Substitutions in an antibody against an M67 family peptidase

The starting design is an antibody Fv of 220 residues, modelled against an M67 family peptidase from an Anaerolineae bacterium. The target sequence may represent just one domain of that protein.

Target sequence: MRSSRGIAVLIAEEKLEAIFEHARKAYPHECLGFLVGRFSGEGEVKDVRPARNLMEGTHDRYEMDPQDYLRLEEEIAGSGLEIVGFYHSHPDGQPCPSSFDLERAWEEYFYLIVSVRGGEEVEARLWRMERGGGGFREEEMNVGQS

Starting design: VH: EVQLQESGPSLVKPSQTLSLTCSVTGDSIINNDWSWIRKFPGNKLEYMGYISFPGKTKYHPSLKSRISITRDTSKNQHYLQLSSVTTEDTATYYCANLYNGYWGEGTLVTVSA VL: DIVLTQSPATLSVTPGDSVSLSCRASQSVFELLHWYQQKSHESPRLLIKYASTLESGIPSRFSGSGSGTDFTLSINSVETEDFGMYFCQQRLNNRWTFGGGTKLEIK

Folding the sequences together gives this model.
């Protein structure tokens, strides 16, 4: 079936599709949102939440509204879940970290990057910023039903 | 307009902890990432670390065992602590928002017996 | 650490001269290279971000170029207020470092 590693980050198909729809709707601009879940094991994404991109009107950058992050953090406090990462889109680009992403990424968070070609064709890859400045490492996703 | 001001003692004895405050006006500190930088005699700048808007910290590896950056959002301040100082920690200390290019005025801290 | 080597260490010029200051990175930092000016008794001031983007309020006589490992700050027709220290800074991958500086001095 799949890799014998058994160490992929879990995400439900419907959550991934919600991210894709957000990316398509934002085209030709970058979209942004949060990944909510748990860091335990290889990681799990239980929910996804859109966020406002403060760099609205650009095609190659995003900026998170800190109030969106803090509001979500408060909302999920005590639930056993936490913000485990972020997603954003690269309109007509690659699902790989840009130099901007390399500058702004926080260690240990997951970054799901969605390529949106022509506003319709989507591809996503999952990345994690390594501790100690090692850069982004691609992570395997296990896409399932929840 | 965002303004930053460093405060704290100008003289610290070796082996003690250096503690500085950065007071921010003109914006809430939860809206940005905030850094500490120091300038040694001889004009060398060293990036020390930051605290992000969610409160996550990142430190220069050479300082990781001695540095702590914290904040108090109700006072709109963030803080630097550097433990076990030596005379080699004598420098002018700045707080900054490097992304927008805002720097405090700096405060000279001398470490001597 | 990514080492930024600035050259020359000191540059002596007459107002009206045009100059170029070099910053070389020990590995590629892409365009994540920024330039600061620091005059005597002042805080550093951001001049150029992302190698070539002029910061708001900075005179157009300043410009930046380069990518990867080799970067240049240019000042076209130096003015008396331009004398001071110039530092490059890289922001790649949580390992932010500054260059050793170039002192721009009169004469």
């Amino acid at each position: 079936m799949r890799s014998s590693r058994g160490i992929a980050v879990l995400i439900a198909e419907e959550k991934l599709e919600a991210i894709f729809e957000h990316a398509r709707k934002a085209y030709p601009h970058e979209c942004l949102g949060f990944l909510v879940g748990r860091f335990s094991g290889e990681g799990e994404v239980k929910d996804v939440r859109p966020a406002r991109n403060l760099m609205e009107g650009t095609h190659d950058r995003y900026e998170m509204d800190p109030q969106d992050y803090l509001r979500l953090e408060e909302e999920i406090a005590g639930s056993g879940l936490e913000i485990v990462g972020f997603y954003h889109s690269h309109p007509d680009g690659q699902p790989c970290p840009s130099s901007f992403d390399l500058e702004r990424a926080w260690e240990e968070y997951f970054y799901l990057i969605v390529s949106v070609r022509g506003g319709e064709e989507v591809e996503a890859r999952l990345w994690r910023m390594e501790r100690g400045g090692g850069g982004f490492r691609e992570e395997e996703m296990n896409v399932g039903q929840s | 307009e965002v303004q930053l001001q460093e405060s704290g003692p100008s003289l610290v004895k070796p082996s003690q902890t250096l503690s500085l405050t950065c007071s921010v006006t003109g914006d809430s500190i939860i809206n940005n990432d905030w850094s500490w930088i120091r300038k040694f005699p001889g004009n060398k700048l060293e990036y020390m670390g930051y605290i992000s808007f969610p409160g996550k910290t990142k430190y220069h590896p050479s300082l990781k065992s001695r540095i702590s950056i914290t904040r108090d959002t109700s006072k709109n301040q963030h803080y630097l602590q550097l433990s076990s100082v030596t005379t080699e920690d004598t420098a002018t200390y700045y707080c900054a928002n490097l992304y927008n290019g805002y720097w405090g005025e700096g405060t000279l801290v001398t470490v001597s017996a | 650490d990514i080492v930024l080597t600035q050259s020359p260490a000191t540059l002596s010029v007459t107002p009206g001269d045009s100059v170029s200051l070099s910053c070389r990175a020990s590995q590629s930092v892409f365009e994540l290279l920024h330039w600061y000016q620091q005059k005597s008794h002042e805080s550093p001031r951001l001049l150029i971000k992302y190698a070539s983007t002029l910061e708001s309020g900075i005179p157009s006589r300043f410009s930046g170029s380069g990518s990867g490992t080799d970067f240049t700050l240019s000042i076209n027709s130096v003015e008396t207020e331009d004398f001071g220290m110039y530092f490059c800074q890289q922001r790649l991958n949580n390992r932010w470092t500054f260059g050793g500086g170039t002192k721009l001095e009169i004469k």

Numbering runs sequentially along each chain and follows no antibody scheme. All structures and outcomes here come from a prediction model, and real binding may differ.

The heavy chain sits mainly on a hydrophobic patch. In CDR-H2, heavy-chain F53 lies against target M64, P66, Y69 and W106, and heavy-chain P54 against target Y69 and W106. Heavy-chain I30 reaches target L70, and heavy-chain K58 forms a salt bridge with target E107. The light chain gathers around the helix bearing target S99, L102 and E103, where light-chain Y50 hydrogen-bonds to E103 and light-chain R91 pairs with its charge. CDR-L3 also meets the target's glycine-rich loop at G132 and G133.

Each design is compared with the parent, meaning the best design up to that point.

1. Would heavy-chain F53W leave the antibody binding the target any differently from the parent? Prediction: yes, far more weakly. The phenylalanine nestles among target M64, P66, Y69 and W106, whereas with tryptophan the model cannot place the antibody reliably. The larger double ring probably does not fit this space, aromatic though it is. The starting design remains the parent.

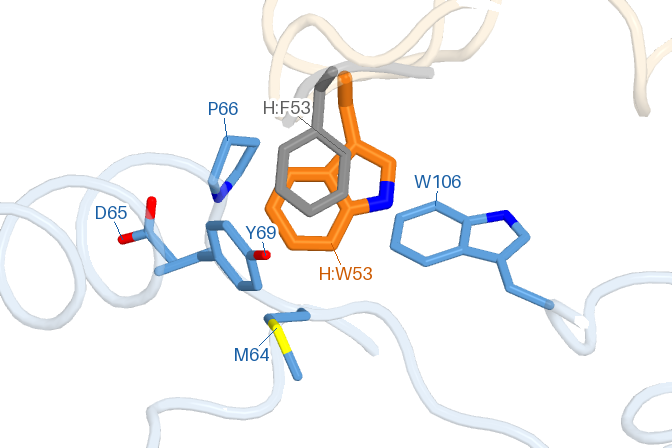
Heavy-chain F53W near target M64, D65, P66, Y69 and W106, with the old side chain gray, the new one orange and target residues blue, as in all close-ups. Each close-up shows one of several predicted models, with close polar atoms joined by dashes; some don't hold up in repeat predictions, and the text doesn't count them.

2. Is the light-chain L32P design better, worse or the same as the parent for binding? Prediction: much worse. This CDR-L1 leucine rests on target S99 and E103, and proline keeps only S99. Light-chain Y50 gains target F100, but light-chain F30 leaves target L102, and light-chain N93 loses its hydrogen bonds to the backbone of target L102 and G133. Proline's short, constrained ring may disturb how the light chain sits on the helix. The parent is unchanged.

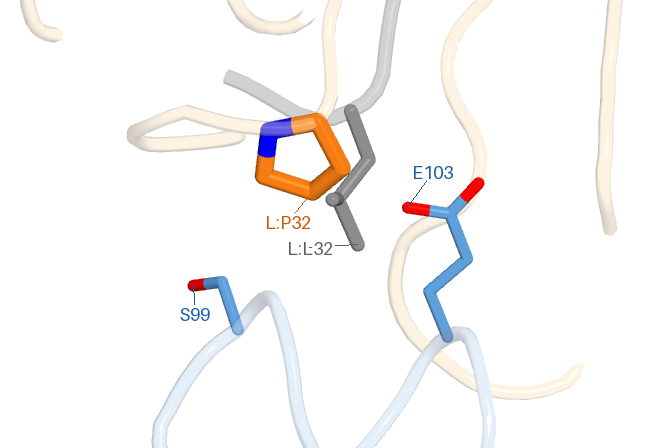
Light-chain L32P beside target S99 and E103.

3. Do heavy-chain N31T and light-chain Y50F together bring a gain in affinity? Prediction: no, they reduce it greatly. Heavy-chain N31 only grazes target P66 and Q67, and threonine grazes P66 alone. In CDR-L2, phenylalanine lies against target F100 and E103 but lacks the hydroxyl with which tyrosine hydrogen-bonds to E103. Depriving that carboxylate of a partner is a plausible cause, although neither substitution is tested alone. Neither is kept.

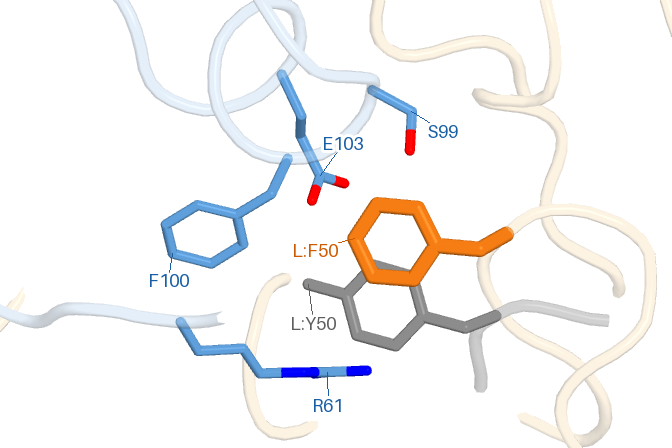
Light-chain Y50F among target R61, S99, F100 and E103.

4. Would light-chain F30V change how strongly the antibody binds? Prediction: no, it binds essentially as the parent does. The CDR-L1 phenylalanine leans on target L102, while the smaller valine merely brushes target S99. The ring's contact therefore seems to contribute little. The parent stays.

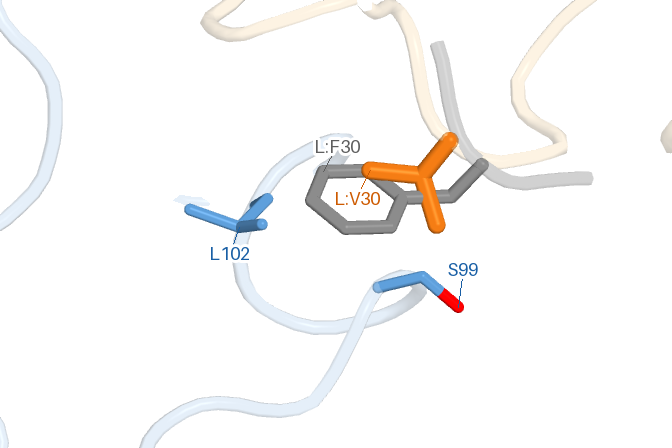
Light-chain F30V near target S99 and L102.

5. With heavy-chain F53V and light-chain L32I, is binding better, worse or the same? Prediction: much worse. No dependable complex emerges to replace the one in which phenylalanine fills the hydrophobic patch and leucine covers target S99 and E103. Valine may underfill the patch, and isoleucine, which branches nearer the backbone than leucine, may sit badly against the helix. Either or both could be responsible, and both are dropped.

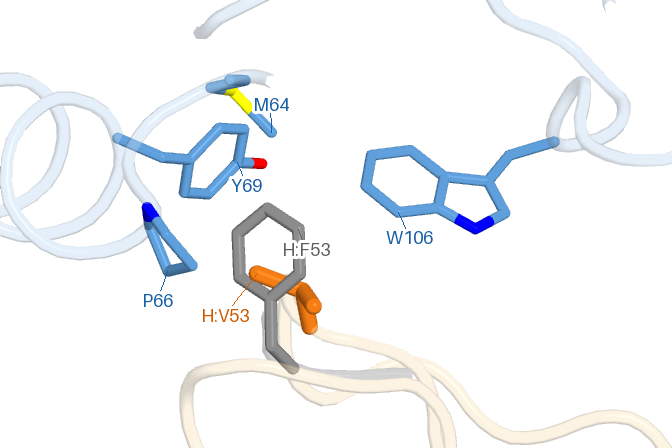
Heavy-chain F53V with target M64, P66, Y69 and W106.

6. Does pairing heavy-chain P54I with light-chain L32F raise affinity? Prediction: no, it lowers affinity sharply. In the parent, proline touches target Y69 and W106, and leucine touches target S99 and E103. After the substitutions, the antibody's placement is too uncertain to assign contacts. Phenylalanine could crowd the helix, but its effect cannot be separated from that of isoleucine. The starting design is still the parent.

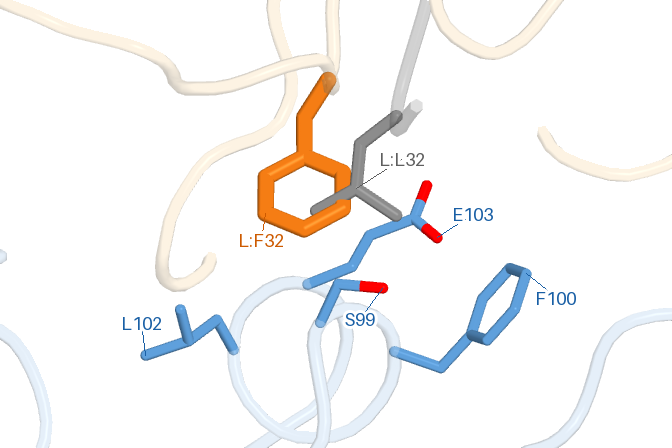
Light-chain L32F beside target S99, F100, L102 and E103.

7. Would heavy-chain I30T, P54F and L98Q together alter binding? Prediction: yes, the antibody binds more strongly. In CDR-H1, threonine keeps isoleucine's contact with target L70 and adds hydrogen bonding to target Q67 through side chain and backbone. Phenylalanine keeps proline's contacts with target Y69 and W106 and extends to Y109. Heavy-chain position 98, in CDR-H3, has no lasting target contact before or after.

Nearby, heavy-chain K56 gains a salt bridge with target E108, heavy-chain K58 trades target E107 for W106 and the A105 backbone, and heavy-chain F53 leaves target W106. A wider aromatic surface and a polar partner for glutamine are both reasonable explanations, but no substitution can take the credit alone. All three pass into the new parent.

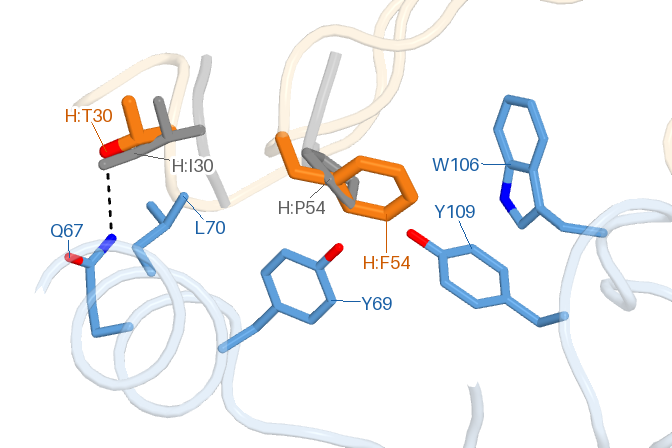
Heavy-chain P54F and I30T with target Q67, Y69, L70, W106 and Y109.

8. Is a design with heavy-chain T30Y, heavy-chain K56R and light-chain R95K better, worse or the same for binding? Prediction: much worse. Tyrosine stays on target L70 but gives up threonine's hydrogen bonding to Q67. Arginine preserves heavy-chain K56's contact with target W106 and salt bridge with E108, and also packs against and hydrogen-bonds to Y109. In CDR-L3, lysine hydrogen-bonds to the target G132 backbone but loses the salt bridge that light-chain R95 makes with target E107 in this parent. The lost charge pair or the bulky tyrosine may matter, though the cause is not isolated. None is carried forward.

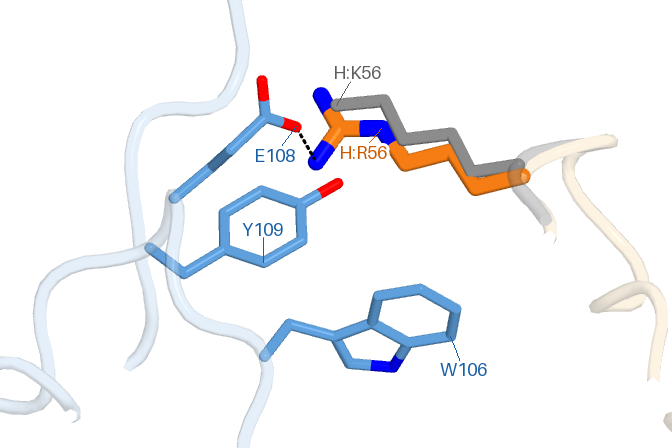
Heavy-chain K56R near target W106, E108 and Y109.

9. Do light-chain F30Y and Y50H together increase affinity? Prediction: yes, affinity improves. The new tyrosine covers target S99 and L102 just as phenylalanine does in the parent. Histidine, like the tyrosine it replaces, lies against target E103 and hydrogen-bonds to it, which the phenylalanine of design 3 cannot do. Elsewhere, heavy-chain F53 regains target W106, and heavy-chain K58 returns from target A105 and W106 to its salt bridge with E107. The substituted residues keep the same partners, so their contacts do not explain the gain. This design becomes the parent.

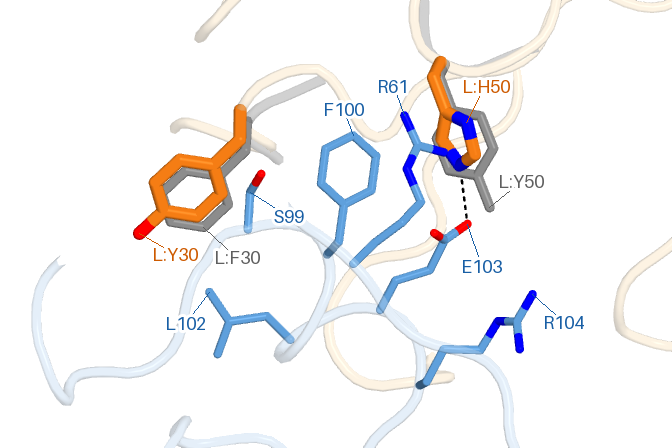
Light-chain Y50H and F30Y among target R61, S99, F100, L102, E103 and R104.

10. Would heavy-chain T30P and Y99N make any difference to binding? Prediction: yes, the antibody binds more weakly. Proline, with neither a hydroxyl nor a backbone NH, loses threonine's hold on target Q67 and L70. In CDR-H3, asparagine still touches target R104, with less surface to offer than tyrosine. The salt bridge between heavy-chain K58 and target E107 also disappears. Reduced packing at either substituted position could account for the decline. Design 9 remains the parent.

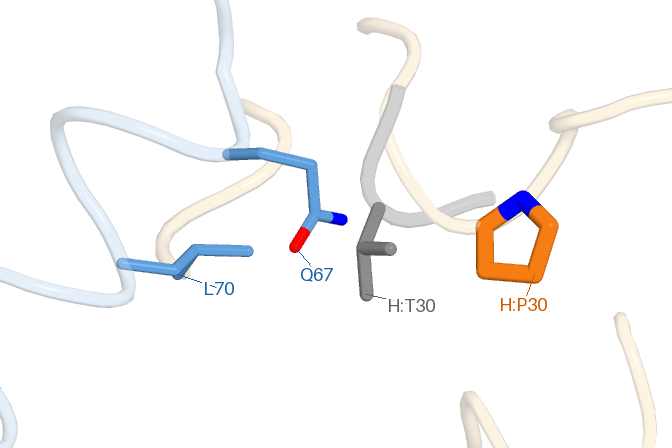
Heavy-chain T30P beside target Q67 and L70.

11. For binding, is light-chain H34Y better, worse or the same as the parent? Prediction: about the same. This CDR-L1 histidine hardly reaches target E103, whereas the longer tyrosine presses against it and donates a hydrogen bond. Light-chain L32 gains target L102, but light-chain H50 stops packing against E103. That glutamate already has polar partners, so another may add little. The substitution is not adopted.

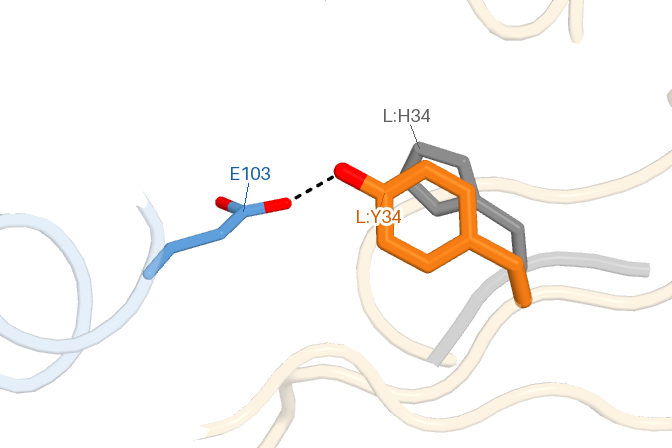
Light-chain H34Y next to target E103.

12. Is the combination of light-chain L32I and R91Y a gain for affinity? Prediction: no, affinity falls steeply. Isoleucine touches target L102 and E103 where leucine touches S99 and E103, and light-chain Y30 also loses S99. In CDR-L3, tyrosine remains against E103 but cannot reproduce arginine's salt bridge. Losing the countercharge is a likely cost, yet isoleucine also appears in design 5 and may share responsibility. The parent is retained.

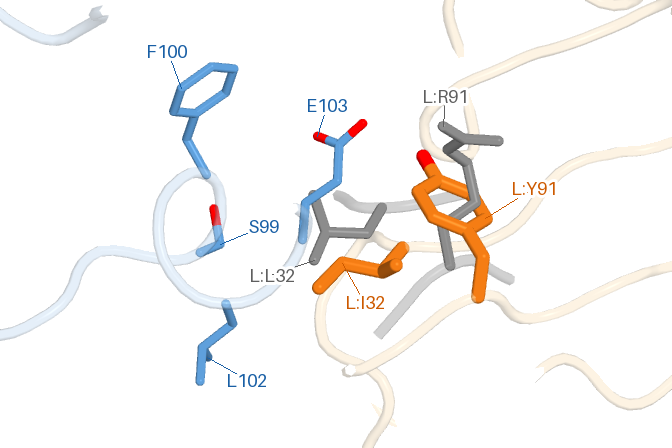
Light-chain L32I and R91Y with target S99, F100, L102 and E103.

13. Would heavy-chain K58S leave the antibody binding any differently? Prediction: yes, more strongly. The CDR-H2 lysine forms a salt bridge with target E107, and serine replaces it with a hydrogen bond. Light-chain N94 gains contact with target E103, while light-chain Y30 loses target S99. A short hydroxyl side chain may satisfy E107 with less crowding and less flexibility to give up, particularly with light-chain R95 nearby to balance the charge. This design is the new parent.

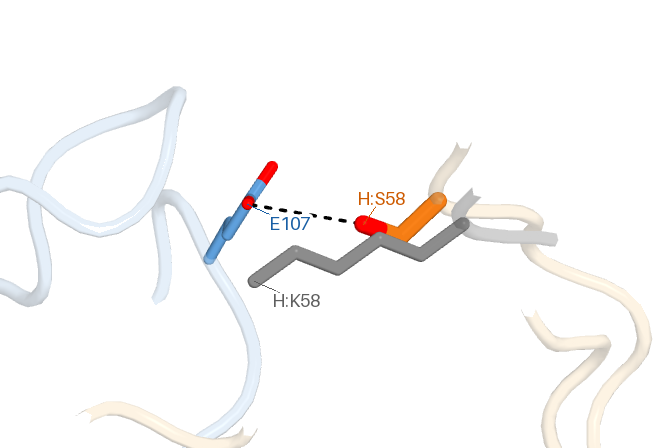
Heavy-chain K58S beside target E107.

14. Does heavy-chain T30M make binding better, make it worse or leave it the same? Prediction: it stays about the same. Methionine keeps the contact with target L70, but hydrogen bonding to target Q67 vanishes from both this position and heavy-chain N31. Those bonds thus appear dispensable when a flexible hydrophobic side chain covers L70, which cautions against blaming their loss alone in designs 8 and 10. Threonine stays in the parent.

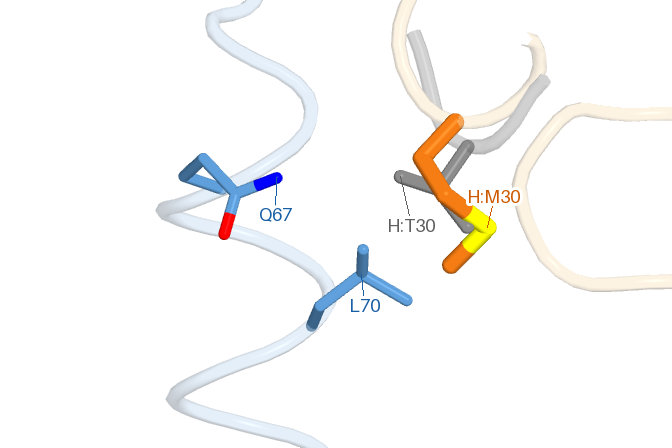
Heavy-chain T30M near target Q67 and L70.

15. Do heavy-chain T30A, Y50G and F53G together improve affinity? Prediction: no, they reduce it. Alanine only skims target P66, Q67 and L70, without threonine's hydrogen bonding. The glycines remove the tyrosine ring from target W106 and the phenylalanine ring from target M64, P66, Y69, L70 and W106, leaving glancing contacts. Heavy-chain S52 and S58 pick up W106, and heavy-chain F54 shifts from W106 to M64. Heavy-chain N31 loses its hydrogen bond to target Q67, and light-chain N94 its backbone bond to target L102. The rearrangement may partly make up for the missing rings, but none of the substitutions is kept.

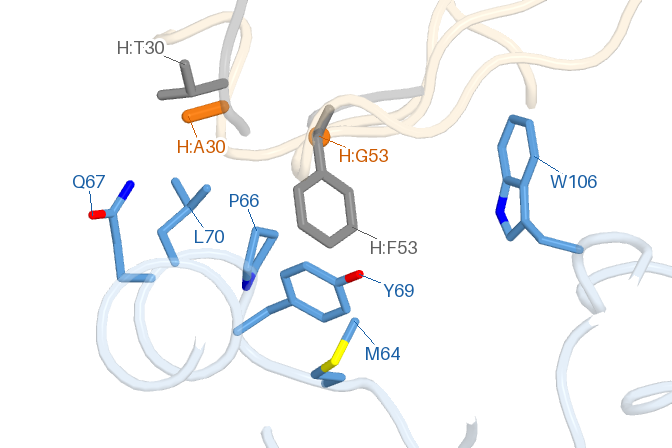
Heavy-chain F53G and T30A with target M64, P66, Q67, Y69, L70 and W106.

Design 13 is the best overall. It carries heavy-chain I30T, P54F, K58S and L98Q with light-chain F30Y and Y50H. Its interface is modelled with confidence, and it is predicted to bind far better than the starting design.

Final design: VH: EVQLQESGPSLVKPSQTLSLTCSVTGDSITNNDWSWIRKFPGNKLEYMGYISFFGKTSYHPSLKSRISITRDTSKNQHYLQLSSVTTEDTATYYCANQYNGYWGEGTLVTVSA VL: DIVLTQSPATLSVTPGDSVSLSCRASQSVYELLHWYQQKSHESPRLLIKHASTLESGIPSRFSGSGSGTDFTLSINSVETEDFGMYFCQQRLNNRWTFGGGTKLEIK

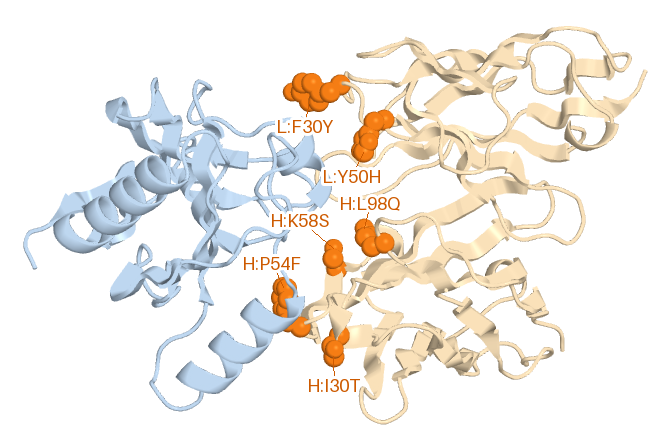
The whole final complex, with the target pale blue, the antibody pale orange and side chains that differ from the start as orange spheres.

Against this target, the predictions favor well-fitted aromatic rings over the patch formed by M64, P66, Y69, L70, W106 and Y109. Phenylalanines at heavy-chain 53 and 54 supply them, supported by heavy-chain Y50. Heavy-chain 30 accepts threonine or methionine, both of which reach target L70. Beside target E107, serine is favored over lysine at heavy-chain 58, with arginine retained at light-chain 95.

On the light-chain side, the favored designs surround target E103 with a positive charge from R91, a hydrogen-bonding ring at position 50 and the packing of L32. They also preserve backbone hydrogen bonds from light-chain N93 and N94 to the target helix around L102. Light-chain 30 and 34 appear more forgiving.

The clearest substitutions to avoid are tryptophan at heavy-chain 53 and proline at light-chain 32, each strongly disfavored alone. Shrinking heavy-chain F53, otherwise replacing light-chain L32, and removing target E103's salt bridge or its hydrogen bond from light-chain 50 are also disfavored, though that evidence comes only from combined substitutions.